Student: The target is bacterial small ribosomal subunit protein uS15: MLTQKAKEKVIEQHKIHETDSGSSEVQVALLSEEILRLISHLKKHPKDFSSKRGLLRQVAKRRTLLAYLKHESPKRYVALAKKLGIKAA

The starting nanobody, numbered sequentially, is: DVQLVESGGGVVQPGGSLRLSCVASGYTISDLITGWYRQAPGKEREKVAHIFLTGTTNYADSAKGRFTISRDESKNTVYLQMNSLRPEDTAAYYCRAFLGSRGRAYWGQGTLVTVSS

Co-folded model of the target and the binder:
Amino acid sequence: MLTQKAKEKVIEQHKIHETDSGSSEVQVALLSEEILRLISHLKKHPKDFSSKRGLLRQVAKRRTLLAYLKHESPKRYVALAKKLGIKAA
Amino acid sequence: DVQLVESGGGVVQPGGSLRLSCVASGYTISDLITGWYRQAPGKEREKVAHIFLTGTTNYADSAKGRFTISRDESKNTVYLQMNSLRPEDTAAYYCRAFLGSRGRAYWGQGTLVTVSS
Repeated sequence: MLTQKAKEKVIEQHKIHETDSGSSEVQVALLSEEILRLISHLKKHPKDFSSKRGLLRQVAKRRTLLAYLKHESPKRYVALAKKLGIKAA
Repeated sequence: DVQLVESGGGVVQPGGSLRLSCVASGYTISDLITGWYRQAPGKEREKVAHIFLTGTTNYADSAKGRFTISRDESKNTVYLQMNSLRPEDTAAYYCRAFLGSRGRAYWGQGTLVTVSS
């Protein structure tokens, strides 16, 4: 789980405007950080199946949000994909 | 696939309140990105509020501080609580759900809200 300070940092780095704390881009960024945390945790604790289920849920949520952004605003989707280093499709 | 049924529209005086309901079927509402849109006569349909599958909410500037989106997973229902209603809030209000596995949005039939003195 990200700390409140870490969440605020991610929000600041990805917001669309000064008050943007809930956009698709911000949510994808927060999920991406939690996914990385869970991956690192699971490298150390590979039999923590509860965390593995959590990782799979977060990956599915991120995929849905990316699909939503692509549907709503292809230009914003491409920009986010580039920023995150993922293939724009 | 996803069926959405809105209710709760009506005629209210300025300053009044209404709560709109949108009952979803076909999928659990926590797996959907849901929201409310509105379309006033002669205007384009505009976003009012969204609630994401993460629980995060987002509001249009015109709705902030007056409207609250929420959901009740036990009833598979999304709500829009509208307070301090103004004549410019008069519109048809539509529930929308986005299903990630299909990459598409689904719409309800709409419920009419009229704010007049």

Every structure and outcome here is a computed prediction, with nothing measured in a lab.

Suppose p.Phe52Met, p.Phe98Leu and p.Arg104Val were present. Binder Phe52 rests against target Gln27, Leu65 and Tyr68, Phe98 against target Ala67, Tyr68 and His71, and Arg104 grazes that histidine. Would the predicted binding be poorer?

Tutor: Yes, far poorer, with no reliable pose. Losing both rings that meet target Tyr68 may be why, though three simultaneous mutations cannot be separated.

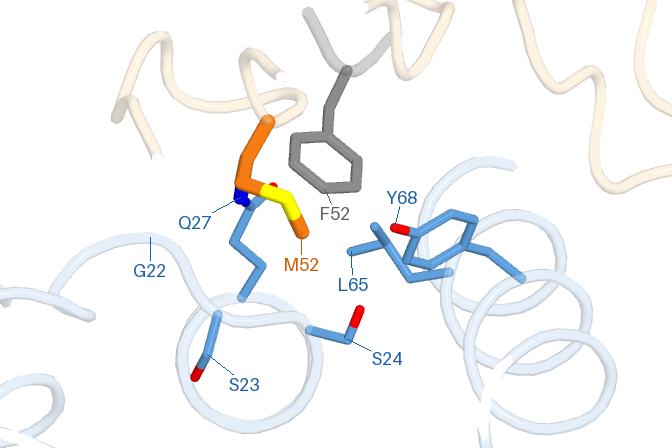
The p.Phe52Met site near target Gln27, Leu65 and Tyr68, with the old side chain gray, the new one orange and target residues blue. Throughout, dashed lines are the polar contacts of just the one model drawn; only those that persist from model to model count as bonds in the text.

Student: Binder Thr54 hydrogen-bonds to target Gln27, Gly100 brushes target Thr64 and Ala67, and Ala105 brushes target His71. Would you expect p.Thr54Ala, p.Gly100Tyr and p.Ala105Asn to loosen the hold?

Tutor: Yes, the predicted hold loosens greatly, and the placement becomes uncertain. Alanine cannot make that side-chain hydrogen bond, and the two larger residues might crowd the target.

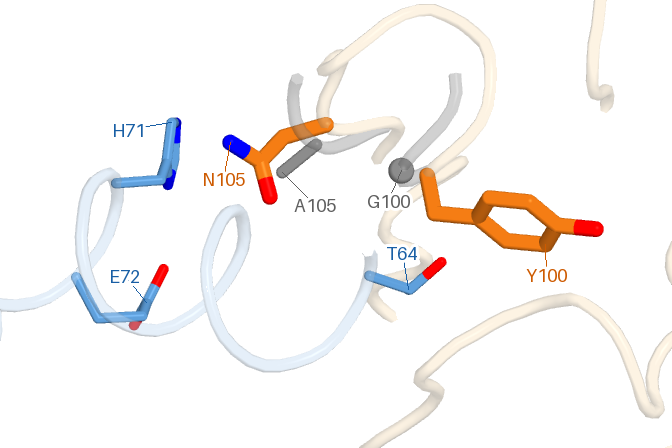
p.Gly100Tyr and p.Ala105Asn, laid onto the earlier pose, near target Thr64, His71 and Glu72.

Student: Binder Ile33, Phe52 and Phe98 all lean on target Tyr68. With p.Ile33Val, p.Phe52Leu and p.Phe98Arg, would the complex be more or less stable?

Tutor: Much less stable in the model, which finds no dependable arrangement. Shrinking two hydrophobic side chains and adding a charge probably disrupts the cluster around that tyrosine.

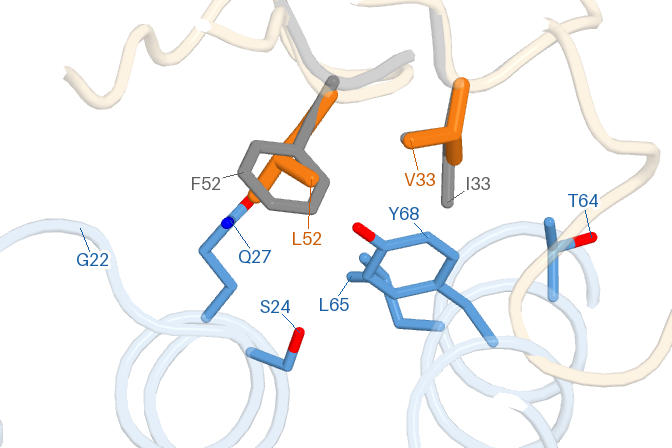
p.Phe52Leu and p.Ile33Val, laid onto the earlier pose, near target Gln27, Leu65 and Tyr68.

Student: Does a design with p.Ile33Lys, p.Phe52Met and p.Gly103Tyr outperform the running best? The first two positions contact target Tyr68, while binder Gly103 just reaches target His71.

Tutor: No, it is predicted to underperform badly, without a trustworthy pose. Burying lysine's charge in a hydrophobic patch could be costly, but no mutation is isolated.

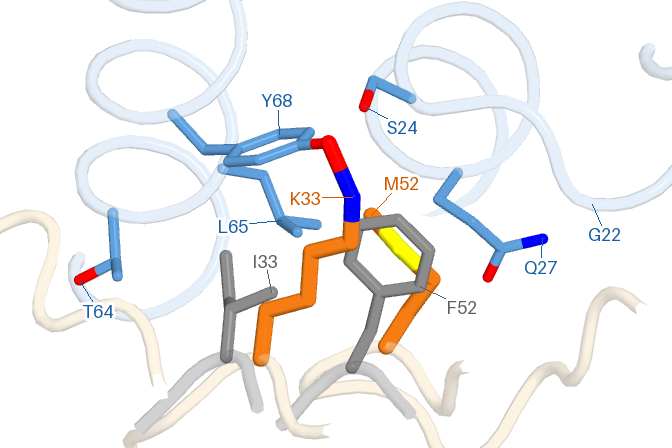
p.Phe52Met and p.Ile33Lys near target Gln27, Leu65 and Tyr68.

Student: Binder Thr56 lies against target Gly22 and Gln27, Arg96 forms a salt bridge with target Glu72, and Ala105 grazes target His71. Suppose we had p.Thr56Leu, p.Arg96Ile and p.Ala105Thr. Would binding suffer?

Tutor: Yes, heavily, by prediction, and no convincing complex emerges. Isoleucine cannot pair with the glutamate's charge, which may be part of the cause.

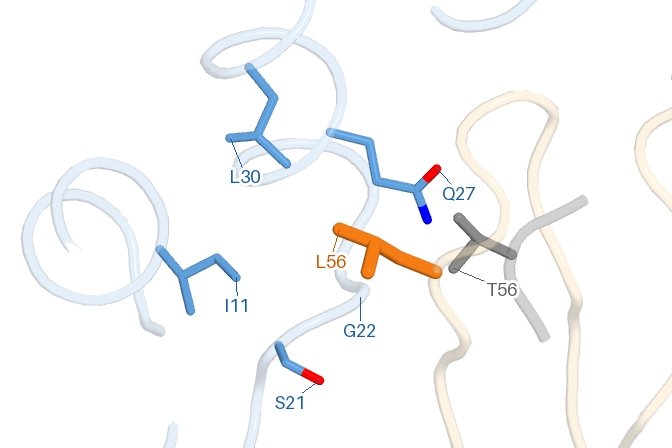
p.Thr56Leu near target Gly22, Gln27 and Leu30.

Student: Would you expect p.Thr56Val alone, at that contact with target Gly22 and Gln27, to loosen the hold?

Tutor: No, the predicted hold tightens, and this becomes the running best. Valine touches the same two residues, so the contacts don't explain the gain. It keeps threonine's branched shape with a methyl replacing the hydroxyl, which perhaps suits a partly buried spot.

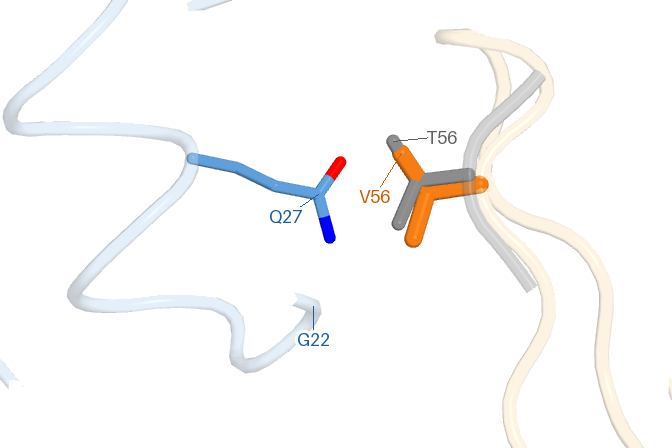
p.Thr56Val beside target Gly22 and Gln27.

Student: If p.Arg96Gln replaced the arginine that pairs with target Glu72, would the complex be more or less stable?

Tutor: Less stable, the model says. Glutamine makes only a glancing contact with the glutamate, and the salt bridge is gone. This single mutation suggests that positive charge matters here.

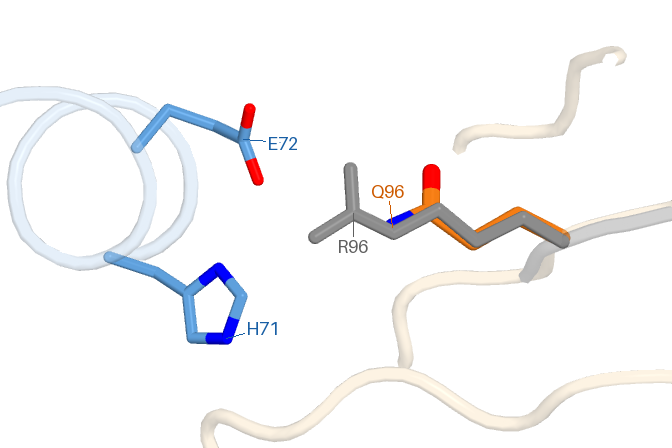
p.Arg96Gln near target His71 and Glu72.

Student: Does combining p.Phe52Met, p.Arg96Glu and p.Phe98Tyr beat the running best? These alter both rings on target Tyr68 and the partner of target Glu72.

Tutor: No, its predicted binding falls far short, with no settled pose. Two facing glutamates would plausibly repel, although either ring change could also contribute.

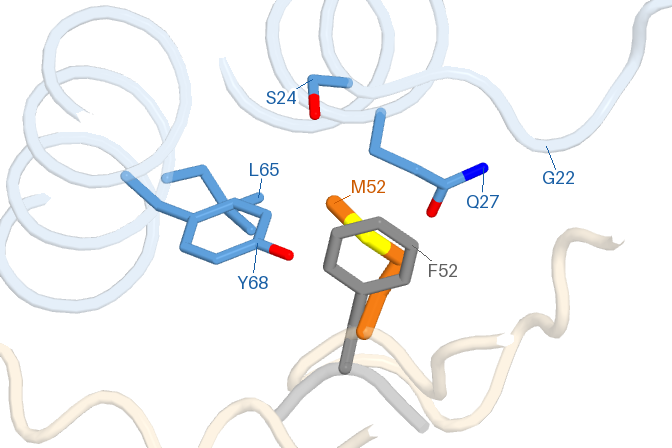
p.Phe52Met near target Gln27, Leu65 and Tyr68.

Student: Suppose only p.Phe98Leu were added, where the ring meets target Ala67, Tyr68 and His71. Would this be a poorer binder?

Tutor: Yes, a far poorer one in the prediction. This mutation alone leaves the pose unreliable, so it could account for the first design's result. Leucine is hydrophobic too, so the site probably needs phenylalanine's broad, flat face.

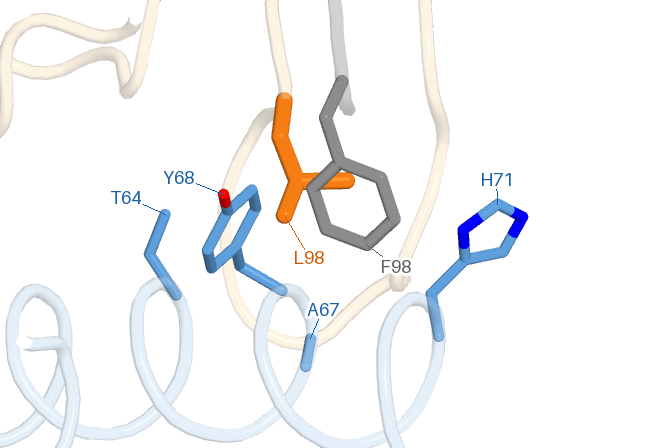
p.Phe98Leu near target Ala67, Tyr68 and His71.

Student: Binder Thr54 hydrogen-bonds to target Gln27, while Asn58 and Gly103 skim target Gly22 and His71, respectively. Would you expect p.Thr54Asp, p.Asn58Gly and p.Gly103Tyr to loosen the hold?

Tutor: No, the modelled hold tightens, and all three carry forward. Asp54 makes a salt bridge with target Lys61, and Gly58 still only skims. Tyr103 lies against target Ala67, Lys70 and His71, hydrogen-bonding to the histidine's backbone.

Elsewhere, binder Tyr37, Lys47 and His50 gain hydrogen bonds to target Glu72, Tyr68 and the Gly22 backbone, respectively. Binder Leu53 loses its packing against target Lys61 and Thr64, as does Val56 against target Gly22. The new charge pair and added ring surface may both help, but the credit cannot be divided.

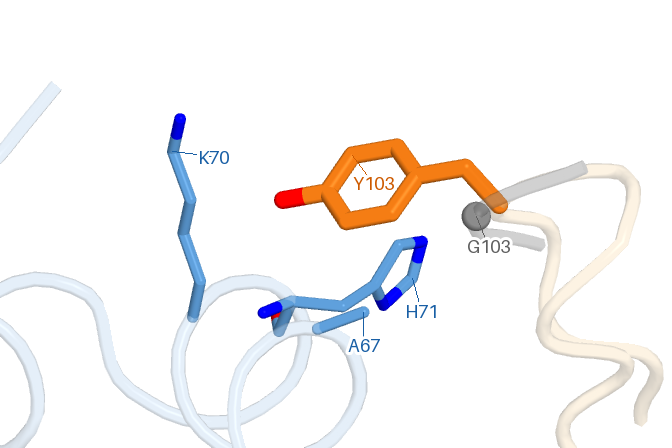
p.Gly103Tyr beside target Ala67, Lys70 and His71.

Student: Binder Phe52 now spans target Ser23, Ser24, Gln27, Leu65 and Tyr68, while Thr57 grazes target Gly22 and Arg104 target His71. With p.Phe52Arg, p.Thr57Ser and p.Arg104Asn, is the complex more or less stable?

Tutor: Predicted stability drops sharply, and the placement is doubtful. My suspect is the charged arginine entering a close-packed site, since the other two positions contribute little contact.

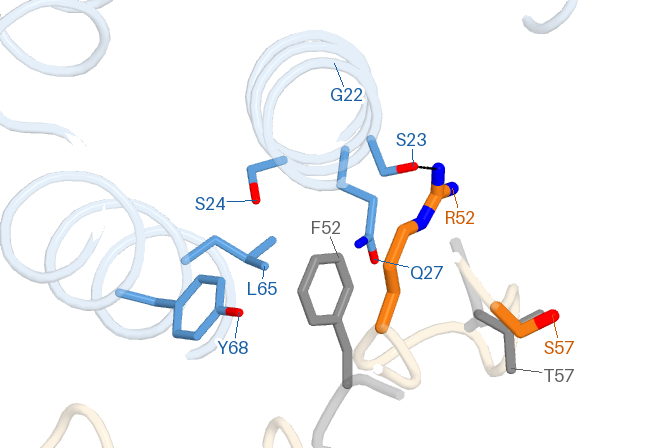
p.Phe52Arg and p.Thr57Ser near target Gly22, Gln27, Leu65 and Tyr68.

Student: Do p.Ile33Leu, p.Tyr59Lys and p.Phe98Met improve on the running best? Binder Ile33 and Phe98 sit on target Tyr68, and Tyr59 lightly touches target His17.

Tutor: No, the design is predicted to do far worse and has no credible pose. Like leucine, methionine lacks the ring at position 98, which may be explanation enough.

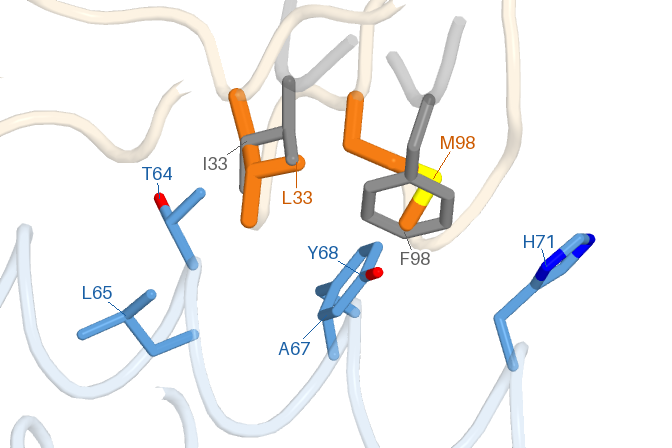
p.Phe98Met and p.Ile33Leu near target Ala67, Tyr68 and His71.

Student: Suppose p.Phe52Ile, p.Arg96Lys and p.Tyr103Gln were present. Binder Phe52 has its five partners, Arg96 now hydrogen-bonds to target His71, and Tyr103 covers target Ala67, Lys70 and His71. Would binding be poorer?

Tutor: No, it is predicted to be about as good, and the running best stays. Ile52 keeps all its partners except target Ser24. Lys96 retains the hydrogen bond and adds a salt bridge to target Glu72, while Gln103 packs only against target Ala67.

Binder Lys47 and His50 pick up target Asp20, the lysine through a salt bridge, but His50 loses its backbone bond and Asp54 packs less against target Lys61. Gains may offset losses, and position 52 apparently can manage without a ring in this combination.

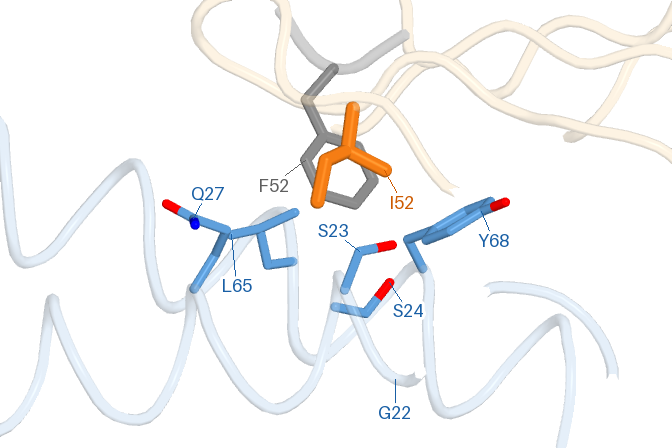
p.Phe52Ile near target Ser23, Gln27, Leu65 and Tyr68.

Student: Binder Ile33 contacts target Tyr68, Asp54 pairs with target Lys61, and Thr57 brushes target Gly22. Would you expect p.Ile33Val, p.Asp54Ile and p.Thr57Tyr to loosen the hold?

Tutor: Yes, the computed hold is much looser, with no clear pose. Losing the salt bridge, trimming the hydrophobic cluster or adding bulk could each be responsible.

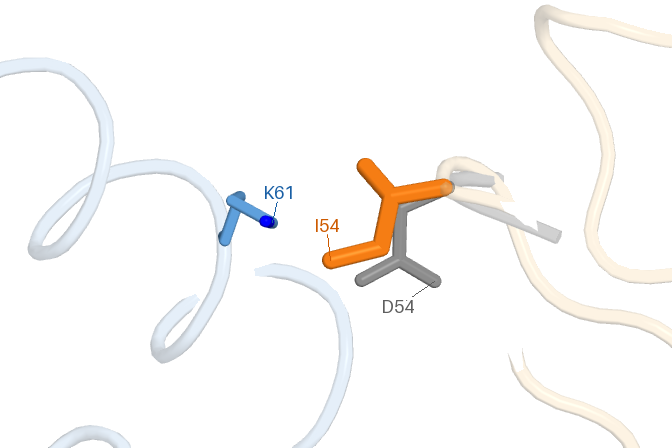
p.Asp54Ile, laid onto the earlier pose, near target Lys61.

Student: Binder Ile29 has no consistent contact with the target. If p.Ile29Val went in, would the complex be more or less stable?

Tutor: About equally stable by prediction, so it is not kept. Valine also stays clear of the target, which probably explains the lack of effect.

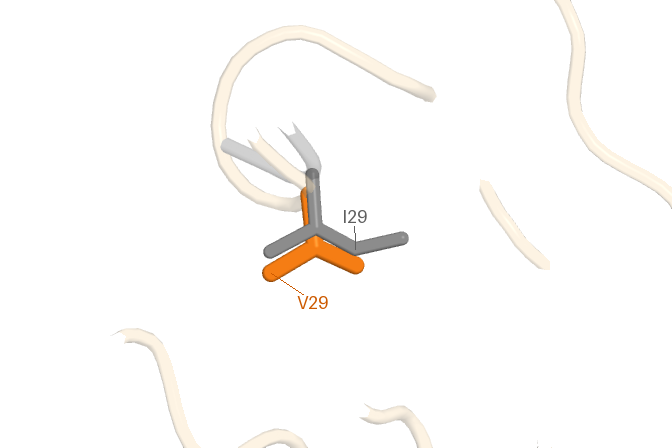
p.Ile29Val, with no target residue close enough to draw.

Student: Binder Leu53 grazes target Thr64, Arg96 hydrogen-bonds to target His71, and Gly100 now has no lasting contact. Does a design with p.Leu53Ile, p.Arg96Lys and p.Gly100Ser outperform the running best?

Tutor: Yes, it is predicted to bind better and takes over. Ile53 still only grazes, Lys96 trades the hydrogen bond for a salt bridge with target Glu72, and Ser100 settles against target Thr64. The charge pair and the small added contact are plausible contributors, though neither is isolated.

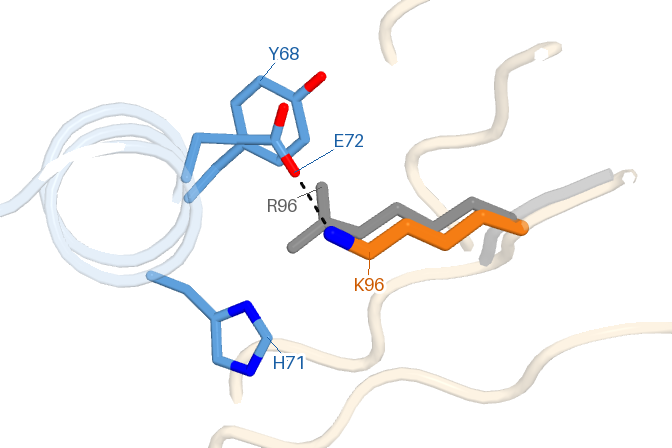
p.Arg96Lys near target Tyr68, His71 and Glu72.

Student: Suppose p.Val56Gly, p.Thr57Ser and p.Phe98Val were added. Binder Val56 rests on target Gln27, Thr57 skims target Gly22, and Phe98 covers target Ala67, Tyr68 and His71. Would binding be poorer?

Tutor: Yes, far poorer in the model, with the pose unresolved. Valine probably leaves much of the ring's space empty, and glycine removes the side chain at position 56.

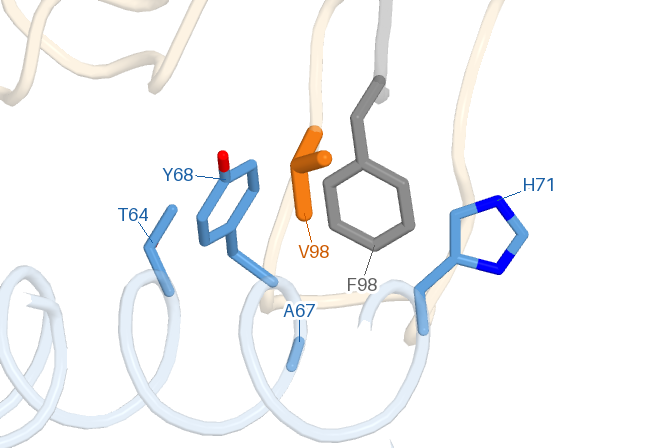
p.Phe98Val near target Ala67, Tyr68 and His71.

Student: Which design is best overall?

Tutor: The one carrying p.Leu53Ile, p.Thr54Asp, p.Thr56Val, p.Asn58Gly, p.Arg96Lys, p.Gly100Ser and p.Gly103Tyr. It is predicted to bind far better than the start, with a confidently modelled interface: DVQLVESGGGVVQPGGSLRLSCVASGYTISDLITGWYRQAPGKEREKVAHIFIDGVTGYADSAKGRFTISRDESKNTVYLQMNSLRPEDTAAYYCKAFLSSRYRAYWGQGTLVTVSS

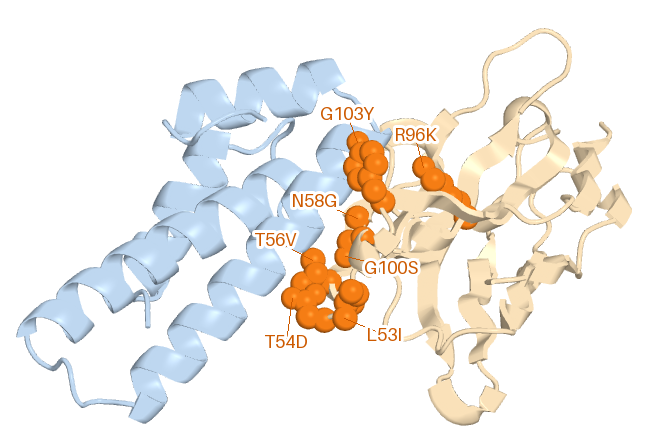
The final complex, with the target pale blue, the binder pale orange and side chains that differ from the start as orange spheres.

Student: What does this target want from a binder?

Tutor: The predictions favor a hydrophobic cluster around target Tyr68, built from binder Ile33, Phe52 and Phe98. The evidence is firmest for Phe98, since leucine alone is very damaging. Isoleucine can serve at 52 in one combination, and Ile33 is never changed alone.

Around that core, they favor a positive residue at binder 96 facing target Glu72 and valine at 56 against target Gln27. Binder Tyr103 along target Ala67, Lys70 and His71, and a small Ser100 against target Thr64, each arrive within improved combinations. So does Asp54, though its salt bridge is not among the final contacts. Binder Tyr37, Lys47, His50 and Lys64 supply hydrogen bonds to target Glu72, Tyr68, the Gly22 backbone and Thr19, respectively.

The predictions argue against replacing Phe98 or removing the positive charge at 96 and, less certainly, against putting charged side chains into the hydrophobic cluster.